The target is a DNA-binding protein from Bacteroidales.

Target sequence: MAFDYDYTGNPALLDRRKVAFFASRVVLPAVEEQVLRWAKACCATDRVVISGFQSPLEKSVFELLLKARHPVIWALGRALYCRYPPAVEEALAEQRILIFAVRNARRTGWQTAQTRNYTIATMAEESVYALRTDGRPSSLDVLCGLELGRKPVRCFPQ

Starting binder sequence: MKMSEEERKAYEAIMFLFQVLGDEDLKSKEGRENAKKRLLSYLKANGFSEITEEDFEELVEGRSEEKLAKFLRKIRRISQEAKAKQ

Modelled complex:
Amino acid sequence: MAFDYDYTGNPALLDRRKVAFFASRVVLPAVEEQVLRWAKACCATDRVVISGFQSPLEKSVFELLLKARHPVIWALGRALYCRYPPAVEEALAEQRILIFAVRNARRTGWQTAQTRNYTIATMAEESVYALRTDGRPSSLDVLCGLELGRKPVRCFPQ
Amino acid sequence: MKMSEEERKAYEAIMFLFQVLGDEDLKSKEGRENAKKRLLSYLKANGFSEITEEDFEELVEGRSEEKLAKFLRKIRRISQEAKAKQ
């Protein structure tokens, strides 16, 4: 798939090996702990983390990766922002982040969040999922199941 | 590691669904009708004729994670049942 999106930052990160990260909006504290341990370990690897960085745990991982100066790709379900928080501006200046708009919507919505997740999955060589365990249906469970037959997938809880 | 033909069709159908959801304006009658026609025509042609107009309407009226998951699981169930019959 050709990269044909509005972007800012370092597009050379697209040539790196990428790990997709998806987290449900509600996860157990034990799942959060496992994921943050994974994220710390990921900082010692050459994997670039690609995510929407939108759900609470996804944002926590984003903050961890930015503090560690680990390269990331931030996929948006909306148009690029006019300005970014200091940690993101620092990453842009140091060329350790790529930010791109999967769709140029005014804000991320249900439709564009789904298209964003599809795009992230197609771009990554492996995927990591933090899943809810309360029995409620999740589209991430289905996406995880589909990816198990196509690429390396790691799911939390283990 | 190797996908069955039925699993591959389900994967492609779900990726097509995500494409249609990104392409069409579901807030307008025209966009919603176009999305319905595109999706259901594709599904019928690819072994998922059990997915109905009612399934589509439930999905787009709810526009929720629960309704999306329900829709996707129906696609997977149809695929799994087709595989089991071989």
């Amino acid at each position: 798939m050709a990269f044909d999106y509005d972007y800012t930052g370092n597009p050379a990160l697209l040539d790196r090996r990428k790990v997709a990260f998806f987290a449900s909006r509600v996860v157990l504290p034990a799942v959060e702990e496992q994921v943050l341990r994974w994220a710390k370990a990921c900082c010692a690897t050459d994997r670039v983390v690609i995510s929407g960085f939108q759900s609470p745990l996804e944002k926590s991982v984003f903050e961890l990766l930015l503090k560690a100066r680990h390269p990331v790709i931030w996929a948006l379900g909306r148009a690029l922002y006019c300005r970014y928080p200091p940690a993101v501006e620092e990453a842009l200046a140091e060329q350790r982040i790529l930010i791109f708009a999967v769709r140029n919507a005014r804000r991320t919505g249900w439709q564009t969040a789904q298209t964003r997740n599809y795009t992230i999955a197609t771009m990554a060589e492996e995927s990591v999922y933090a899943l809810r365990t309360d029995g409620r249906p999740s589209s991430l469970d289905v996406l995880c199941g589909l990816e198990l037959g196509r690429k390396p997938v790691r799911c939390f809880p283990q | 590691m190797k996908m069955s033909e039925e699993e591959r069709k389900a994967y492609e159908a779900i990726m097509f669904l995500f494409q249609v959801l990104g392409d069409e304006d579901l807030k307008s009658k025209e966009g919603r009708e176009n999305a319905k026609k595109r999706l259901l025509s594709y599904l019928k042609a690819n072994g998922f004729s059990e997915i109905t107009e009612e399934d589509f309407e439930e999905l787009v009226e709810g526009r929720s994670e629960e309704k999306l998951a329900k829709f996707l699981r129906k696609i997977r169930r149809i695929s799994q049942e087709a595989k089991a019959k071989q």

All structures and binding effects here, however plausible, are computed rather than measured.

## Step 1

Problem: How does the starting binder, the first baseline, fare with leucine in place of Glu24, arginine in place of Glu65 and methionine in place of Leu68?

Solution: Predicted affinity falls, and no reliable pose emerges. Binder Glu65 hydrogen-bonds to target Ser139, including its backbone, an acceptor role that arginine would fill poorly. The other swaps may also contribute.

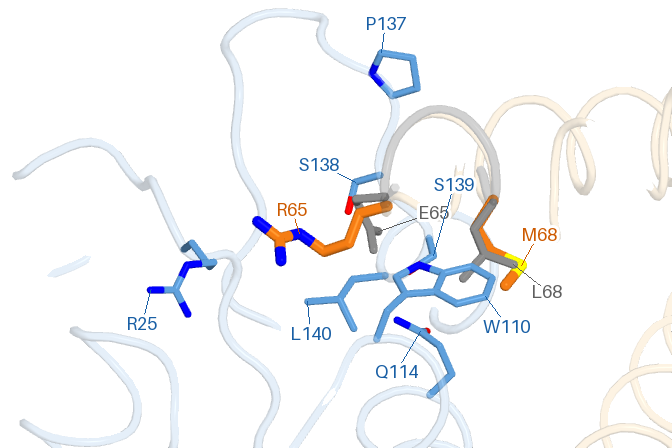
Arg65 and Met68 overlaid on the earlier pose near target Trp110 and Ser139, with old side chains gray, new ones orange and target residues blue. Throughout, dashed lines are the polar contacts of just the one model drawn; the text goes by what most predictions agree on, which may be fewer bonds.

## Step 2

Problem: What follows from phenylalanine in place of Met15, arginine in place of Glu24 and alanine in place of Leu59?

Solution: The variant is expected to be a weaker binder, and its placement is uncertain. In the baseline, Met15 rests on target Tyr118 and Leu59 on target Trp110. Alanine probably covers less of the tryptophan ring, though no swap is isolated.

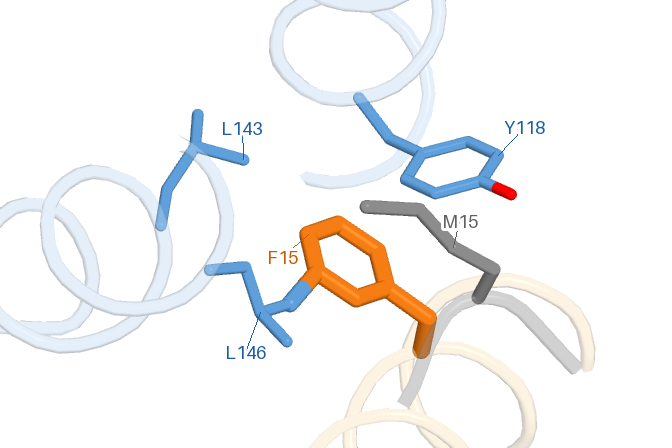
Phenylalanine in place of Met15, near target Tyr118 and Leu146.

## Step 3

Problem: Does glutamine in place of Arg63 matter?

Solution: Predicted binding is about the same, so the baseline stays. Both side chains lie against target Trp110 from a binder loop, suggesting that the positive charge is dispensable.

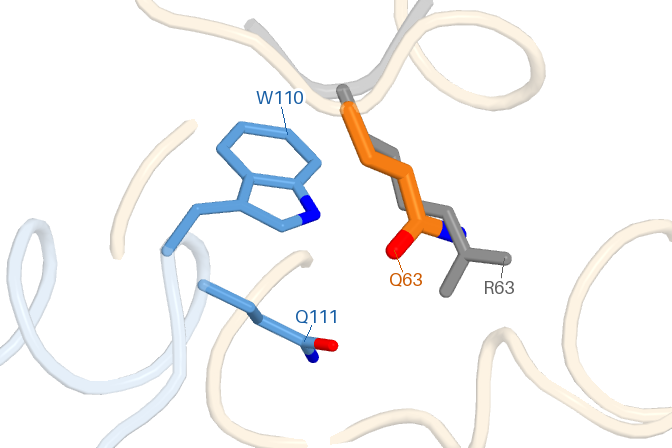
Glutamine in place of Arg63, near target Trp110 and Gln111.

## Step 4

Problem: What about leucine in place of Asp23, proline in place of Glu66 and glycine in place of Ala69?

Solution: This design comes out behind in the prediction, without a dependable pose. Proline cannot form Glu66's salt bridge to target Arg136, and glycine lacks the methyl group that meets target Pro137 and Ser138. Both could also destabilize the binder's fourth helix.

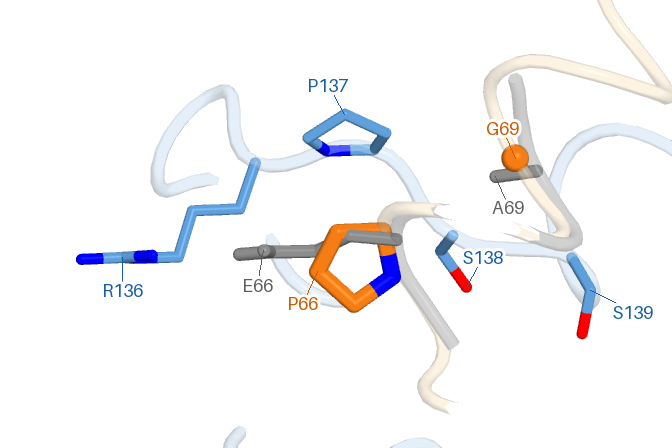
Gly69 and Pro66 overlaid on the earlier pose near target Arg136 and Pro137.

## Step 5

Problem: How does the binder respond to glutamine in place of Glu66, alanine in place of Leu68 and isoleucine in place of Leu72?

Solution: It is predicted to bind more weakly, and its position is unresolved. Baseline Leu68 touches target Trp110, Gln114 and Ser139, so alanine may leave a gap. Neutralizing Glu66 or reshaping the side chain against target Val142 could also matter.

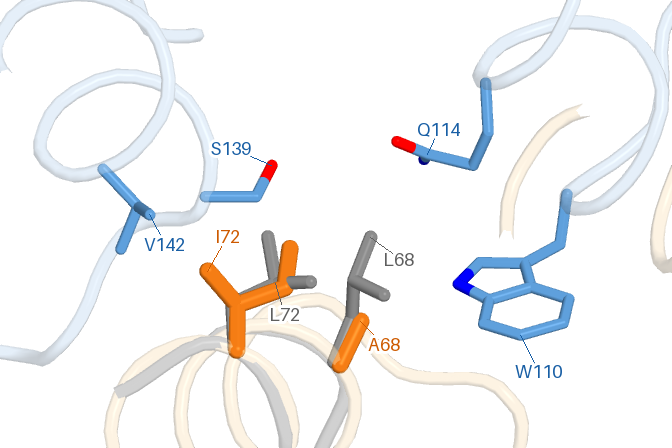
Ala68 and Ile72 overlaid on the earlier pose near target Trp110 and Val142.

## Step 6

Problem: What does valine in place of Ala69 do?

Solution: Predicted affinity rises, making this the baseline. Valine keeps alanine's contacts with target Pro137 and Ser138 and adds Ser139, apparently fitting that loop more fully. The gain comes despite binder Glu66 losing its salt bridge and Leu68 losing touch with target Ser139.

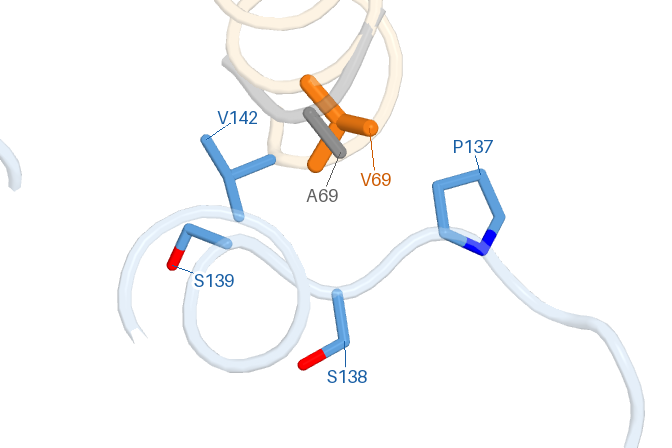
Valine in place of Ala69, near target Pro137, Ser138 and Ser139.

## Step 7

Problem: What is the effect of alanine in place of Met15?

Solution: Predicted binding is weaker. Alanine still meets target Tyr118, and the binder backbone gains hydrogen bonds to target Gln111 and Thr115. The contacts thus leave the decline unexplained, although methionine may cover the ring better in this pose.

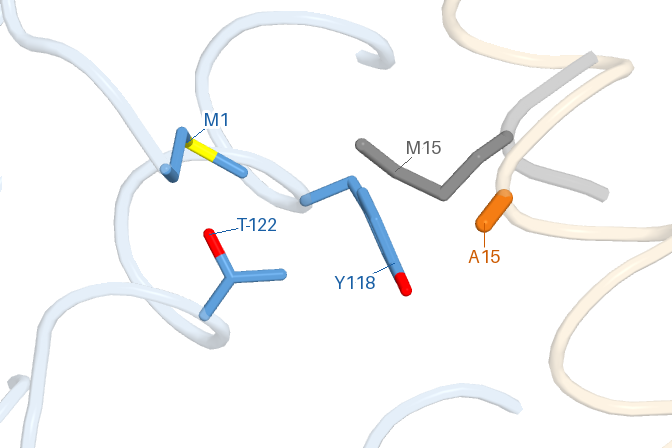
Alanine in place of Met15, near target Tyr118 and Thr122.

## Step 8

Problem: What happens with valine in place of Ile14, tyrosine in place of Gly22 and methionine in place of Val69?

Solution: Predicted affinity falls sharply, and no convincing complex forms. Valine shortens a side chain resting on target Tyr118. Tyrosine adds bulk near target Gln111, as methionine does near Pro137, so crowding is also possible.

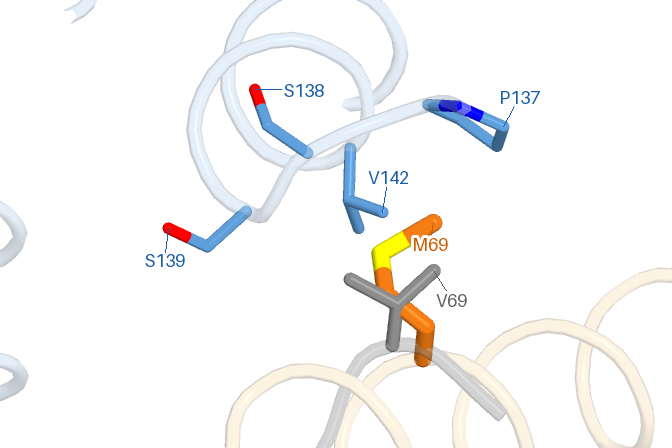
Methionine in place of Val69, near target Pro137 and Ser139.

## Step 9

Problem: How do lysine in place of Tyr11, alanine in place of Ile14 and glutamate in place of Ser64 compare with the baseline?

Solution: The design is expected to be a weaker binder, with an uncertain pose. Tyr11 packs against target Tyr118, Thr122, Leu146 and Arg150, also hydrogen-bonding to that arginine, which might repel lysine. Alanine trims the neighboring Tyr118 contact, while binder Ser64 has no steady contact to lose.

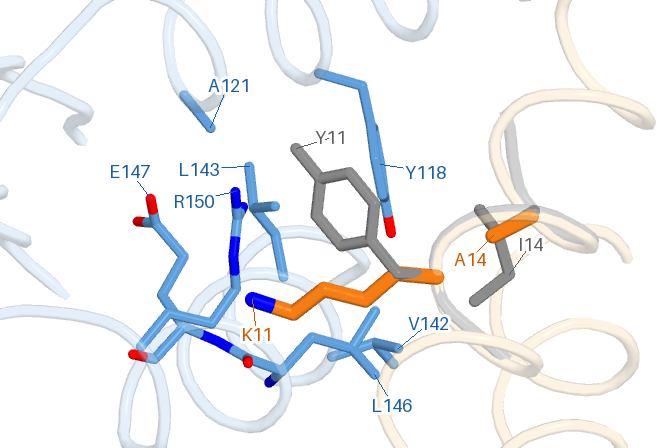
Lys11 and Ala14 overlaid on the earlier pose near target Tyr118, Leu146 and Arg150.

## Step 10

Problem: What comes of tyrosine in place of Met3, aspartate in place of Glu65 and leucine in place of Val69?

Solution: Predicted binding is much weaker, and the binder cannot be placed reliably. Aspartate keeps the charge but may be too short to hydrogen-bond to target Ser139, while leucine may crowd the same region. Met3's contact with target Arg150 is also at stake.

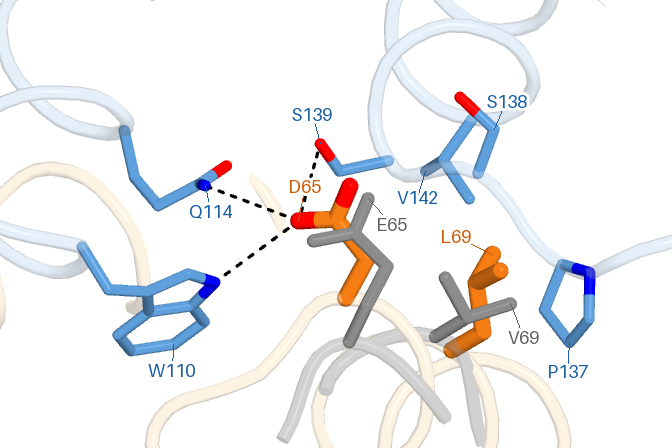
Aspartate in place of Glu65 and leucine in place of Val69, near target Pro137 and Ser139.

## Step 11

Problem: What results from asparagine in place of Tyr11, glutamine in place of Ile14 and glycine in place of Arg63?

Solution: This variant is predicted to bind far more tightly and becomes the baseline. The pose shifts: positions 11 and 14 leave target Tyr118, and both new amides rest on target Leu146, joined by binder Met15 and Phe18. Gly63 only grazes target Trp110. Smaller or more flexible residues may permit a better overall fit, but no single swap can be credited.

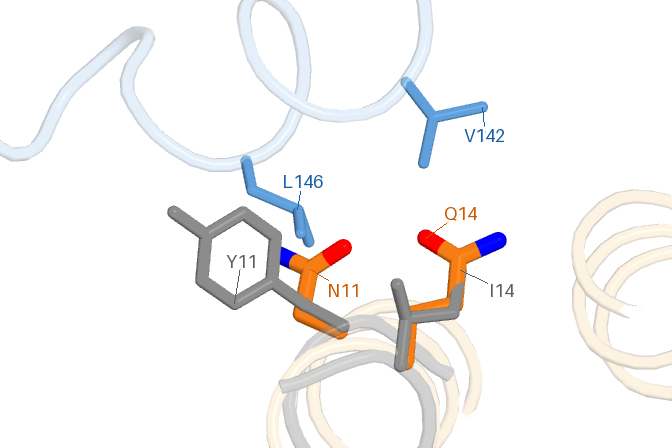
Asn11 and Gln14 near target Val142 and Leu146, with the old binder overlaid on the new pose.

## Step 12

Problem: What changes with phenylalanine in place of Leu21, valine in place of Leu26 and isoleucine in place of Leu68?

Solution: It comes out far behind in the prediction, with no settled pose. All three baseline leucines pack against target Trp110. The replacements are also hydrophobic, which suggests that shape matters at one or more of these positions.

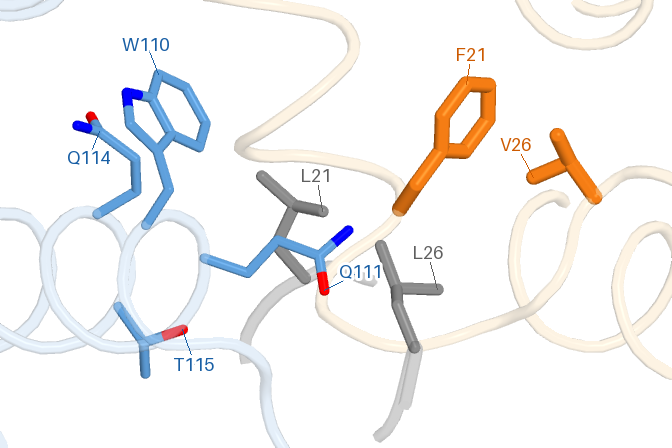
Phenylalanine in place of Leu21 and valine in place of Leu26, near target Trp110 and Gln111.

## Step 13

Problem: How does the design fare with tyrosine in place of Gly63, lysine in place of Glu65 and valine in place of Leu68?

Solution: Predicted affinity falls steeply, leaving the pose in doubt. Lysine cannot accept hydrogen bonds from target Ser139, valine may fall short of target Trp110 and Gln114, and tyrosine may restrict the binder's loop.

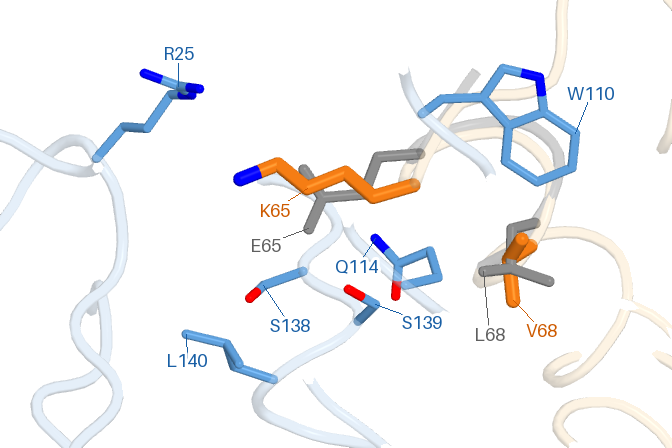
Lys65 and Val68 overlaid on the earlier pose near target Trp110 and Ser139.

## Step 14

Problem: What about tryptophan in place of Gly22, asparagine in place of Asp25 and proline in place of Arg76?

Solution: A much weaker binder is expected, and no trustworthy pose appears. Gly22's backbone hydrogen-bonds to target Arg103, where a large ring may not fit. Arg76 only brushes target Leu146, but proline could disrupt the binder's fourth helix.

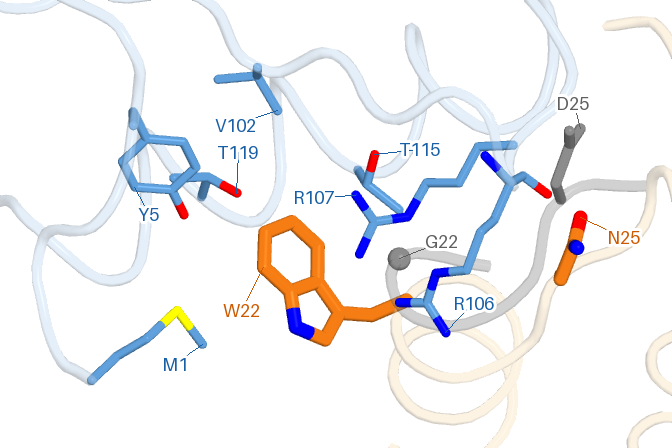
Tryptophan in place of Gly22 and asparagine in place of Asp25, near target Arg106, Arg107 and Thr115.

## Step 15

Problem: What follows from methionine in place of Leu21, glutamate in place of Val69 and phenylalanine in place of Leu72?

Solution: The design is predicted to bind far more weakly, with no clear placement. Leu21 packs against target Trp110 and Gln111 while its backbone bonds to target Arg103, Gln111 and Thr115. Methionine could disturb that arrangement; a charge beside target Pro137 or a ring against Val142 could also hurt.

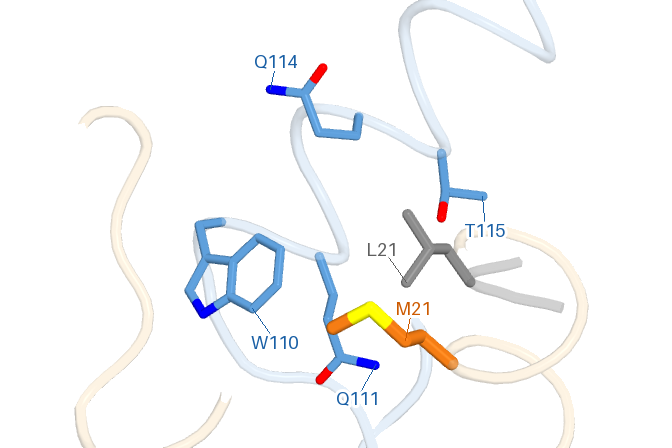
Methionine in place of Leu21, near target Trp110, Gln111 and Thr115.

## Step 16

Problem: What does arginine in place of Leu59 do?

Solution: Predicted binding is much weaker. Leucine packs against target Trp110, whereas arginine holds no steady contact, and binder Leu21 also loses its packing on target Trp110 and Gln111. New backbone hydrogen bonds elsewhere do not compensate, suggesting that the tryptophan needs hydrophobic cover.

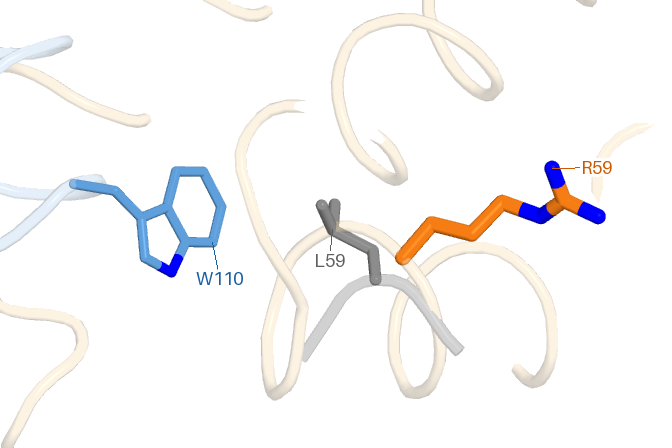
Arginine in place of Leu59, near target Trp110.

## Step 17

Problem: What happens with alanine in place of Met15, valine in place of Gly22 and asparagine in place of Asp25?

Solution: The variant comes out ahead in the prediction and becomes the baseline. Val22 keeps the backbone bond to target Arg103 and adds packing on Thr115 and Tyr118. Position 15 gives up its packing on target Leu146 and Arg150, while position 25 stays peripheral. Valine is a plausible source of the gain, but is not tested alone.

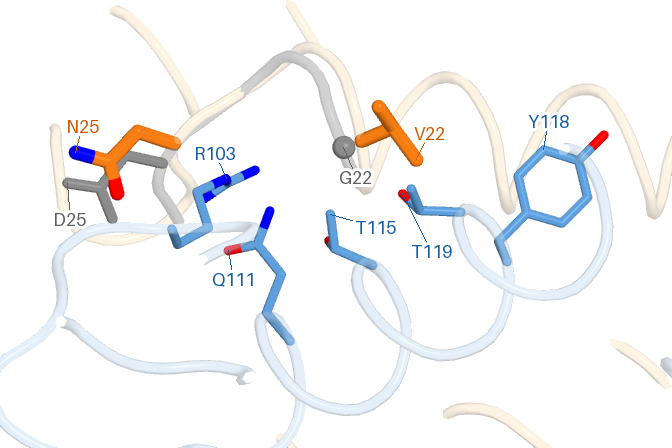
Valine in place of Gly22 and asparagine in place of Asp25, near target Arg103, Thr115 and Tyr118.

## Step 18

Problem: What is the effect of methionine in place of Asn25?

Solution: Predicted affinity falls sharply, and the pose becomes unreliable. Asn25 only skims target Arg103 and Gln111, so contacts explain little. A short polar residue may help shape this binder loop.

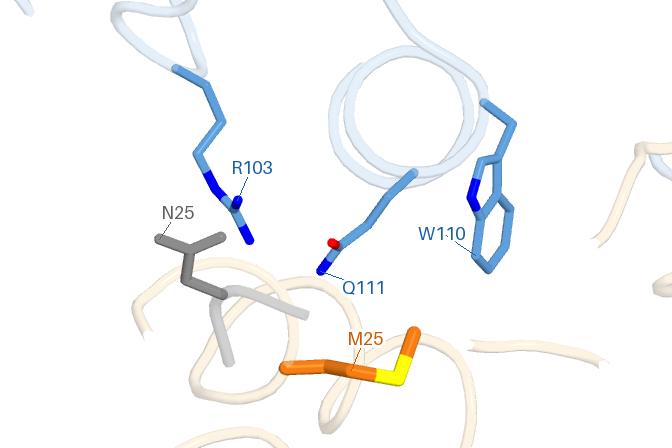
Met25 overlaid on the earlier pose near target Arg103 and Gln111.

## What the target wants

The best design carries the swaps from steps 6, 11 and 17 and is predicted to bind far more tightly than the start.

Final binder sequence: MKMSEEERKANEAQAFLFQVLVDENLKSKEGRENAKKRLLSYLKANGFSEITEEDFEELVEGGSEEKLVKFLRKIRRISQEAKAKQ

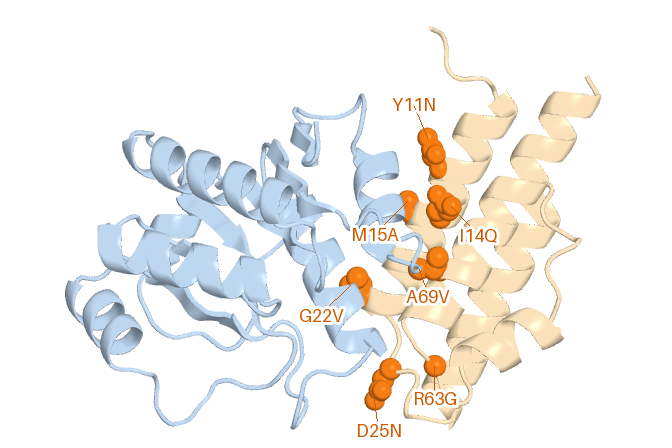
The final complex, with the target pale blue, the binder pale orange and side chains that differ from the start as orange spheres.

The predictions favor hydrophobic cover for target Trp110 from binder leucines 21, 26, 59 and 68, with the backbone at 21, 22, 24 and 26 hydrogen-bonding around target Arg103, Gln111 and Thr115. They favor compact valines at 22, against target Thr115 and Tyr118, and at 69, against target Pro137 to Ser139, with Glu65 bonding to Ser139. Binder Asn11, Gln14 and Phe18 meet target Leu146, while Phe18 and Leu72 cover target Val142.

Single swaps argue against arginine at binder position 59 and methionine at 25. Combined swaps suggest, less firmly, avoiding aromatics at 22, long side chains at 69, proline in the fourth helix, and replacements for Glu65 or the leucines around target Trp110.